User: The target is a putative short-chain dehydrogenase/reductase (SDR) from Actinomycetes: MTLDGKSVVITGAATGIGRGITECVVKAGARVTLVGRREEPLRDLADRYGPAVAYVAQDVSAPGAAERIVATAADRFGGVDAVVNNAGLARFGRLDESDPALFDAMFAVNVRAPAELVRRALPHLRARRGSVVNISSVGAVLSMPGRSFYGATKAALNSLTRSLARELAPDVRVNAIMPGPVDTPMWNETGLDEAATERLRVDLRSSTPMGRFGEDTEIGRWVCMLLDPESSGWVTGALIPVDGGRTA

The starting binder is a nanobody: QVQLVESGGGSVQAGGSLRLSCAASGKTFGIFAMGWFRQAPGKEREGVAALNVETGSTYYADSVKGRFTVSLDNAKNTVYLQMNSLKPEDTALYYCAAIEVEILSGGGIKPYAYWGQGTQVTVSA

This is the structural model for those sequences.
């Protein structure tokens, strides 16, 4: 197993693509500390995967969050070999209709919390020649009206990724994945008939050259590869689109 | 939260015309599509006509093609349904819907549908 015995912290672990990331990392043999705001989904995942999985119900942007997360991983699994910064906050709106407090909240979750978690994990990561994977977005590089705040946070996360990669080399690798649009099962909650649903989905995927949405496990497999030094030991500072060609 | 208000319903003889309006208000940024659905007594609600807000692309159910036209006034956030050559089988409660698509962190797509209260259209023989 490519991550056998490694201690991995995953934020945003029970929601969105975090479920696919968690599944792939656990299947690779890692011991995982799941982080998310809501305890019940985390507990359900931990129960499913057994003793290799611990969890912390924690808002990553809250004071002292990074310390509690790292302490849990260290207490349960002996340290931290890797951090996957996947927790994120996305709120959209045109500039003249946007609340400055949402800007601050998105930067706190999408940029400051990743930086603080890596900082607090750094003694472990250095001692173990560990790695960091930041979940960015195609929104970091695409011009998308109404998504300016979110895009700004992901561009900042990309810059942070590159700077830390140089600063922490050769001991710690730091990379980012930029996902494109990933499918979810939430379409049946709309009340739309099947024909209307399919037409909307066609429209949404029309800007993706591969003609389909991604799956959460397609992102998760790339996370595993970037965490594995046998696969990617020469890779640091990379900003990798996994987006079906959306940003090509 | 988006609120949708339909108007323009009523009674008309077969062969007549009606124009429905649906005004969207509230936090309307992010609406990806708007459209009209109808529900006749004892039947499932079905899509009638829809419009992609950004591209202007339109969709029509086969039963209304050539008779109904959907259009959008962006300045007023209002979608219209022009119904010509009405038939008794067009009798239904007509609903406006707006579809917002949120991109969750990490790229996950989450659709939301907002529904109006409906406006009655009755076509007598």
């Amino acid at each position: 197993m490519t991550l056998d015995g490694k201690s991995v912290v995953i934020t945003g672990a029970a929601t969105g693509i975090g479920r696919g990331i968690t599944e792939c990392v656990v299947k690779a043999g890692a011991r995982v500390t799941l982080v998310g705001r809501r305890e019940e989904p985390l507990r359900d995942l931990a129960d499913r995967y057994g003793p290799a999985v611990a969890y912390v119900a924690q808002d990553v942007s809250a004071p002292g969050a990074a310390e509690r997360i790292v302490a849990t991983a260290a207490d349960r699994f002996g340290g931290v070999d890797a951090v996957v910064n996947n927790a994120g906050l996305a709120r959209f709106g045109r500039l003249d209709e946007s609340d400055p407090a949402l800007f601050d909240a998105m930067f706190a979750v999408n940029v400051r919390a990743p930086a603080e978690l890596v900082r607090r994990a750094l003694p472990h990561l250095r001692a173990r020649r560990g790695s960091v994977v930041n979940i960015s977005s195609v929104g970091a590089v695409l011009s998308m009206p109404g998504r300016s705040f979110y895009g700004a946070t992901k561009a900042a996360l990309n810059s942070l990724t590159r700077s830390l990669a140089r600063e922490l080399a050769p001991d710690v690798r730091v990379n980012a994945i930029m996902p494109g649009p990933v499918d979810t099962p939430m379409w049946n909650e709309t009340g739309l008939d099947e024909a209307a649903t399919e037409r909307l989905r066609v429209d949404l995927r029309s800007s993706t050259p591969m003609g389909r949405f991604g799956e959460d496990t397609e992102i998760g497999r790339w996370v595993c590869m970037l965490l594995d030094p046998e696969s990617s030991g020469w890779v640091t500072g990379a900003l990798i689109p996994v987006d079906g060609g959306r940003t090509a | 939260q988006v609120q949708l208000v339909e108007s323009g319903g009523g009674s008309v003889q077969a062969g007549g015309s009606l124009r429905l309006s649906c005004a969207a208000s509230g936090k309307t940024f992010g609406i990806f599509a708007m459209g009209w659905f109808r529900q006749a007594p004892g039947k499932e609600r079905e899509g009638v006509a829809a419009l992609n807000v950004e591209t202007g692309s339109t969709y029509y159910a086969d039963s209304v093609k050539g008779r109904f036209t959907v259009s959008l006034d962006n300045a007023k956030n209002t979608v219209y349904l022009q119904m010509n050559s009405l038939k008794p089988e067009d009798t239904a409660l007509y609903y406006c819907a707006a579809i917002e698509v949120e991109i969750l962190s990490g790229g996950g797509i989450k659709p939301y549908a907002y529904w109006g209260q409906g406006t009655q259209v009755t076509v007598s023989a």

Where does it sit?

Model: Its CDR3 reaches along target loops around Gly88 and Pro181 to Thr190. CDR1 meets target Arg94 and the helix bearing Leu200 and Leu204, while the framework covers target Leu192. Numbering is sequential along each chain, not an antibody scheme. All structures and binding changes here are computed, with no measurement to confirm them.

User: In the first trial, is the A33F plus S105N variant a stronger or weaker binder than the start?

Model: Stronger, by prediction, so it becomes the current lead. Binder Ala33 only grazes target Leu200, whereas Phe33 rests against it. Binder Asn105 keeps serine's contact with target Gly88, and its longer amide side chain adds hydrogen bonds to Tyr150, Lys154 and the Asn86 backbone. Binder Glu102 loses its salt bridge to target Arg91. Either swap, or both, could supply the gain.

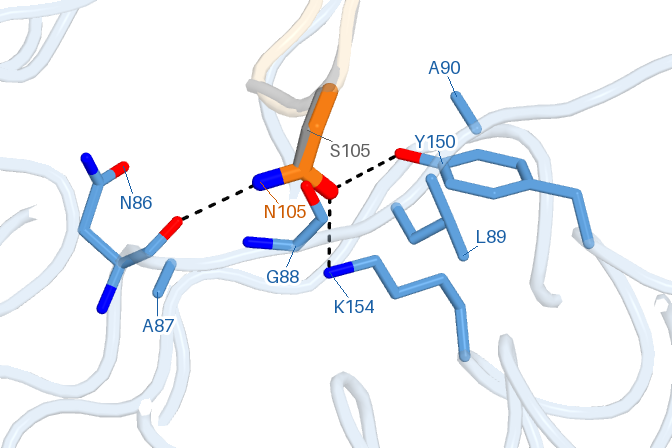
S105N near target Asn86, Gly88, Tyr150 and Lys154, with the old side chain gray, the new one orange and target residues blue. In every panel, a dashed line is a polar contact in that particular model; the text counts only contacts that most of the models share.

User: Does V101I with E102H reduce affinity?

Model: No, it raises predicted affinity, and both swaps carry forward. Binder Ile101 contacts target Leu204, as valine does. Binder Glu102 merely brushes target Ala90 and Phe92, while His102 lies against Phe92. A ring may suit that aromatic neighbor better than a carboxylate, though this trial cannot separate the swaps.

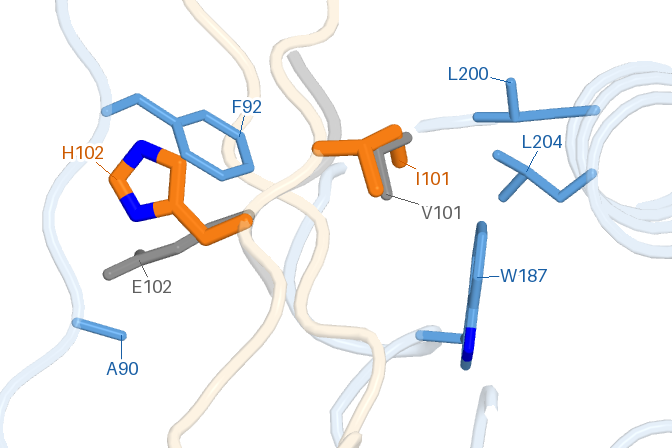
V101I and E102H with target Phe92, Trp187, Leu200 and Leu204.

User: Say what F32W with I109W does to the interaction.

Model: It loosens the modelled interaction greatly, so the current lead stays. Binder Trp32 keeps target Leu204 but trades Leu200 and Asp203 for Arg147. Binder Trp109 retains its backbone hydrogen bonds while exchanging target Trp187 for Leu204. Binder Phe29 and Phe33 gain contacts, so the bulky rings may be shifting the fit without improving it.

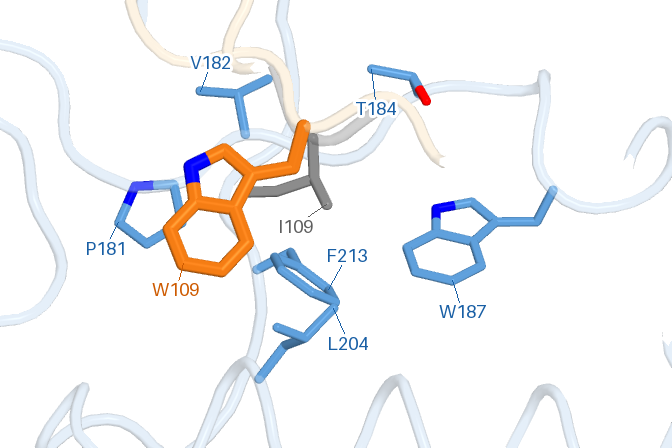
I109W among target Pro181, Trp187, Leu204 and Phe213.

User: I need a binder at least as good as the current lead. Does Y59K with I101A clear that bar?

Model: No, it is predicted to fall far short. In the current lead, binder Tyr59 leans on target Arg199 and hydrogen-bonds to Asp203, while binder Ile101 meets target Leu204. The variant cannot be placed reliably, so its contacts are unknown. Lysine might be repelled by the arginine, and alanine offers less hydrophobic surface.

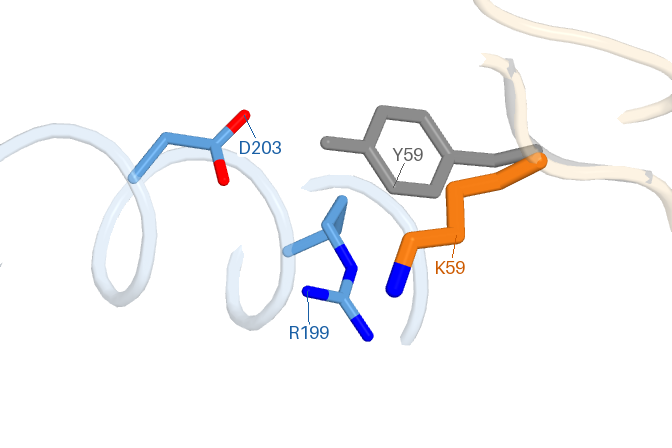
Y59K overlaid on the earlier design's pose, beside target Arg199 and Asp203.

User: Judge F33A alone: does binding drop?

Model: Yes, predicted binding drops sharply, and Phe33 stays. This binder ring lies against target Arg199 and Leu200, and without it no dependable bound arrangement emerges. That suggests covering this part of the helix matters to the current lead, even though the starting design docks with alanine there.

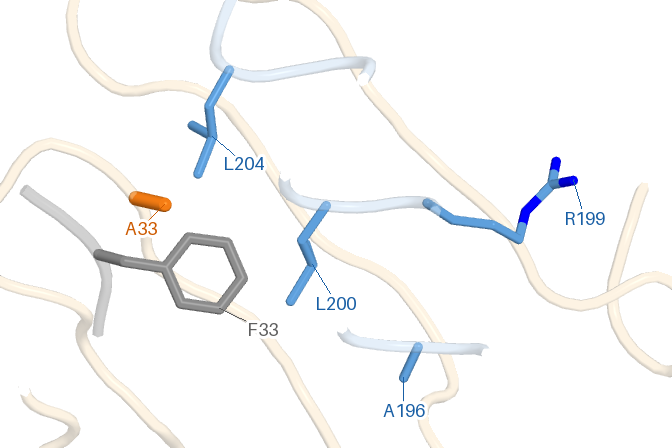
F33A beside target Ala196, Arg199, Leu200 and Leu204.

User: Is binding gained or reduced with F32I and G107D?

Model: Reduced, in the prediction, so neither is kept. Binder Ile32 holds target Leu200 and Leu204 but loses Asp203. Binder Asp107 preserves glycine's backbone bond to target Val182 and adds hydrogen bonds to Ser137 and Tyr150, while binder Asn105 loses its own bond to that tyrosine. Burying a charge may cost more than the new bonds repay, or the missing ring may be responsible.

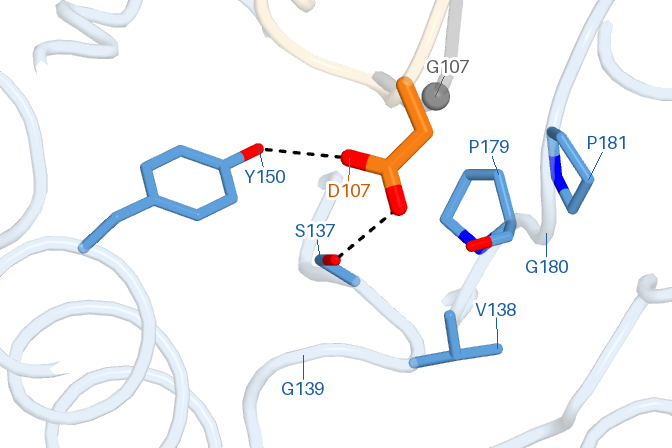
G107D near target Ser137, Tyr150 and Pro181.

User: Is the F32Y plus I99T variant stronger or weaker than the current lead?

Model: Much weaker, as computed, and it is set aside. Binder Phe32 and Ile99 together cover target Leu192, Leu200 and Leu204. Both swaps bring hydroxyl groups to this oily surface, a plausible penalty, but the variant's placement is too uncertain to show new contacts.

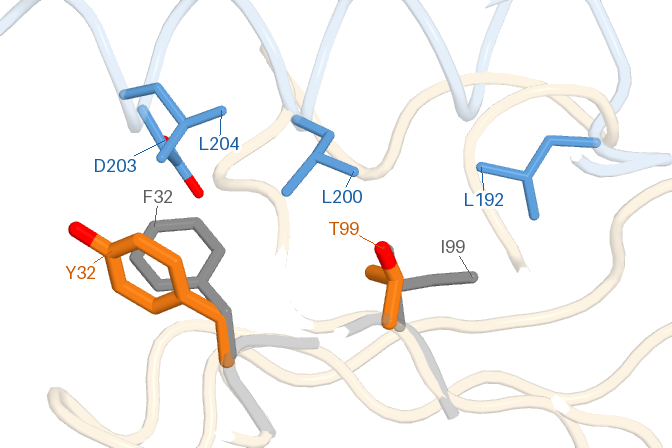
F32Y and I99T overlaid on the earlier design's pose, with target Leu192, Leu200, Asp203 and Leu204.

User: Does G106M reduce affinity?

Model: Yes, expected affinity falls steeply, so glycine stays. Binder Gly106 sits lightly among target Ile17, Ile135, Tyr150, Pro179, Gly180 and Val182. The methionine variant yields no trustworthy complex. The loop may need glycine's small size or backbone freedom here.

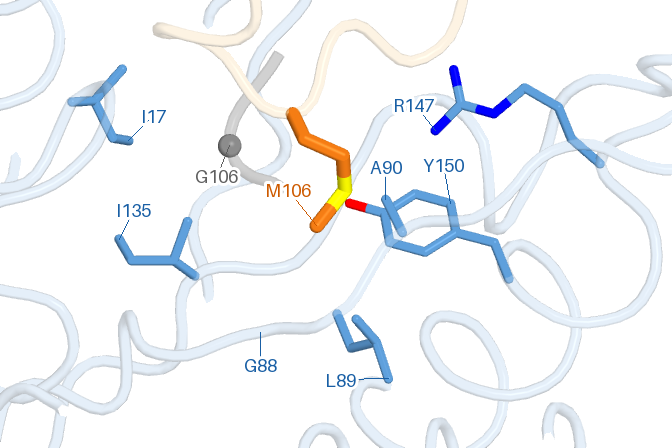
G106M overlaid on the earlier design's pose, near target Ile17, Ile135 and Tyr150.

User: What does G106P with I109Y do to the interaction?

Model: It loosens the predicted interaction severely, and both swaps are dropped. Binder Pro106 presses against target Asn86, whose backbone bond to binder Asn105 disappears. Binder Tyr109 trades target Trp187 for Leu204 and loses the backbone hydrogen bond to Thr184. Either swap could be distorting the loop.

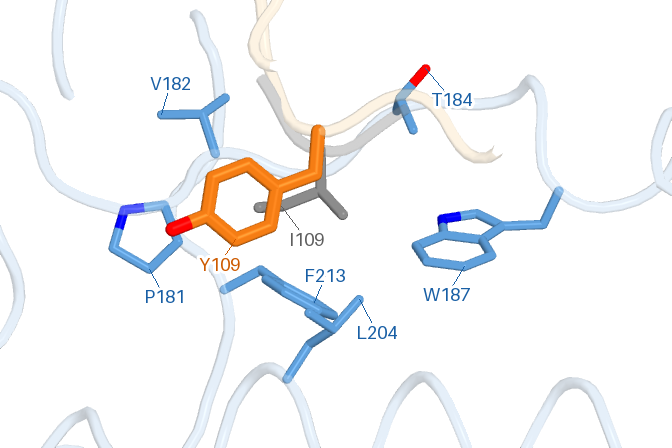
I109Y among target Val182, Thr184, Trp187 and Leu204.

User: Does I103F at least match the current lead?

Model: Yes, it is predicted to surpass it, and becomes the current lead. Binder Ile103 touches target Phe92 and Arg147, whereas Phe103 meets Arg147 and Pro181. Binder Ile101 also gains target Trp187, and binder Ile109 gains target Val182 and Leu204. Flat rings pack well against arginine and proline, and this one may help seat the neighboring side chains.

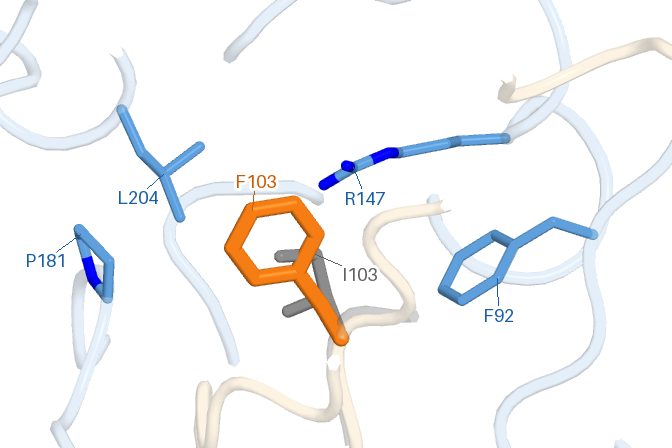
I103F with target Phe92, Arg147, Pro181 and Leu204.

User: Judge G106P on its own: does binding drop?

Model: Yes, modelled binding drops heavily, so the swap is discarded. Binder Pro106 makes fuller contact than glycine with target Ile17, Asn86 and Ile135. However, binder Ile101 loses target Trp187, and binder Ile109 loses target Leu204. Together with the methionine trial, this suggests glycine permits a loop shape that serves the wider interface.

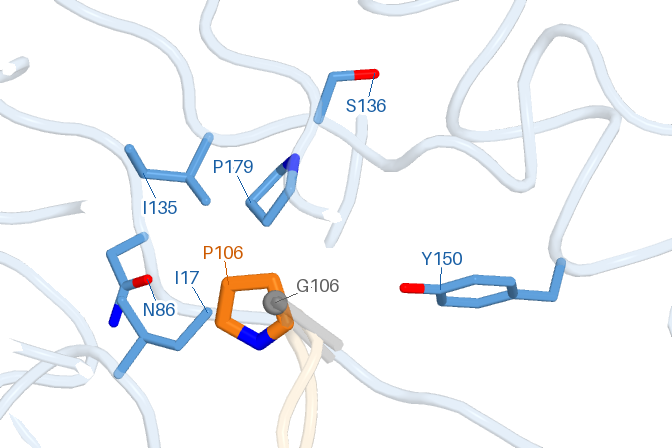
G106P near target Ile17, Asn86 and Ile135.

User: Is binding gained or reduced with I101Y and N105D?

Model: Greatly reduced, by prediction, and the current lead stands. Binder Ile101 nestles among target Trp187, Leu200 and Leu204, where tyrosine may be too large. Binder Asn105 bonds to target Asn86, Tyr150 and Lys154, and aspartate would add charge while removing a hydrogen-bond donor. With no reliable structure for the variant, both explanations are tentative.

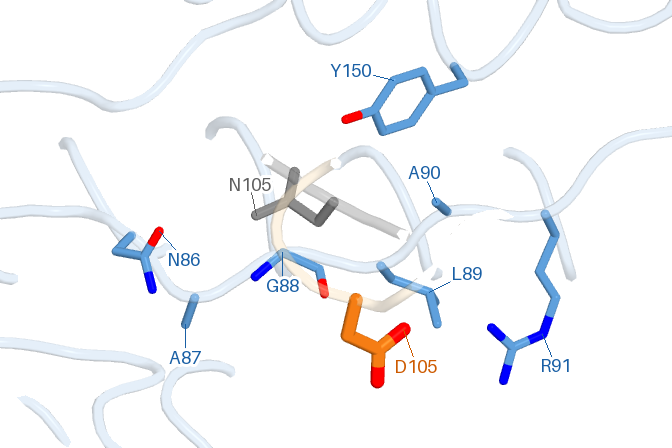
N105D overlaid on the earlier design's pose, near target Asn86, Gly88 and Tyr150.

User: Is the I101V variant a stronger or weaker binder?

Model: Weaker, as computed, so isoleucine stays. Binder Val101 keeps target Leu204 but no longer reaches Trp187 or Leu200. Binder Leu104 also loses target Met186, and binder Ile109 loses target Leu204. Isoleucine's extra carbon appears to fill out this hydrophobic cluster.

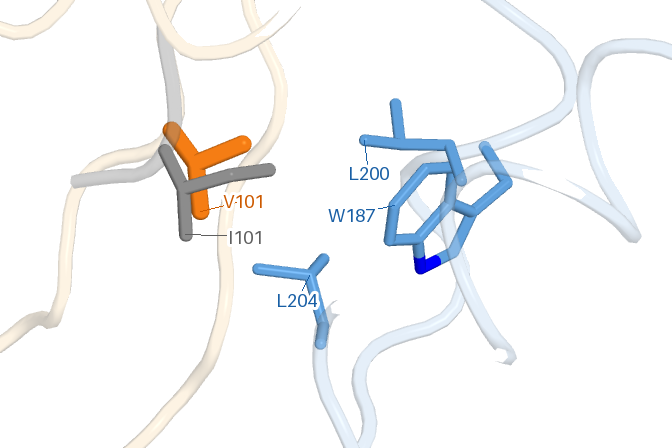
I101V beside target Trp187, Leu200 and Leu204.

User: Does F29W reduce affinity?

Model: No, it leaves predicted affinity about as it is, and the current lead keeps Phe29. Both binder rings touch target Gly93, Arg94 and Gly146. Tryptophan gives up target Pro145 but adds Phe92 and a hydrogen bond to Glu97. The contacts alone do not explain why this brings no gain.

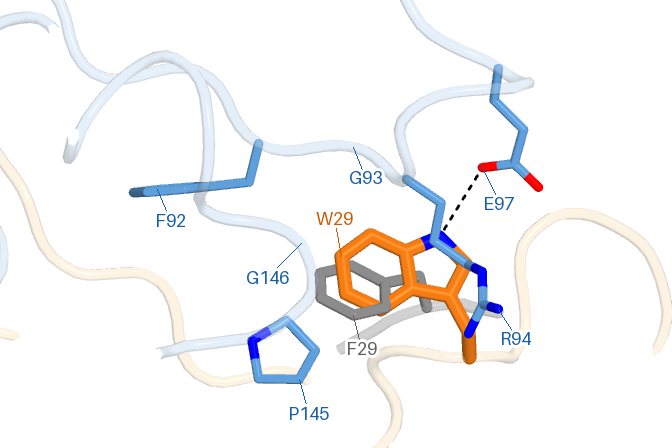
F29W with target Phe92, Arg94, Glu97 and Pro145.

User: Which design is best overall?

Model: The one carrying A33F, V101I, E102H, I103F and S105N, predicted to bind far better than the start, with a confidently modelled interface: QVQLVESGGGSVQAGGSLRLSCAASGKTFGIFFMGWFRQAPGKEREGVAALNVETGSTYYADSVKGRFTVSLDNAKNTVYLQMNSLKPEDTALYYCAAIEIHFLNGGGIKPYAYWGQGTQVTVSA

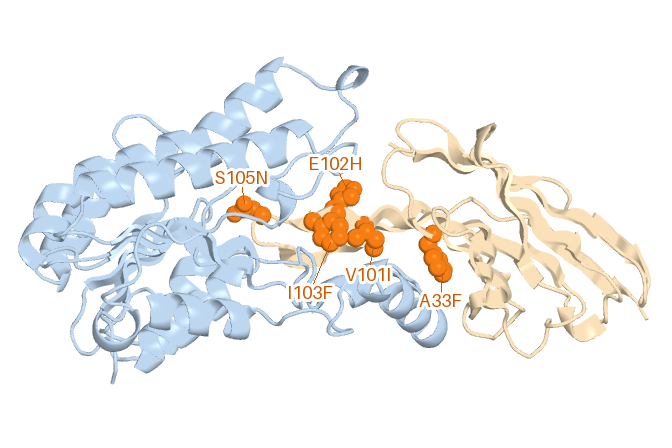
The whole final complex, with the target pale blue, the binder pale orange and side chains that differ from the start as orange spheres.

User: What does this target want from a binder?

Model: The predictions favor closely fitted hydrophobic side chains over target Trp187, Leu192, Leu200 and Leu204. Single swaps support binder Phe33 and Ile101 there, along with Phe103 against target Arg147 and Pro181. Binder Phe32, Tyr59, Ile99, His102 and Ile109 also look worth keeping, though their evidence comes from paired swaps. Binder position 29 accepts phenylalanine or tryptophan.

Around the CDR3 tip, they favor glycine at 106, probably a neutral amide at 105 for target Asn86, Tyr150 and Lys154, and intact backbone bonds from binder 107 and 109 to the target's Val182 loop.

Avoid shrinking binder 33 or 101, or placing methionine or proline at 106. With less certainty, avoid large aromatics at 101 or 109, added polarity at 32 or 99, and new charges at 59, 105 or 107. Extra local contacts do not guarantee better predicted binding, especially when neighboring residues lose theirs.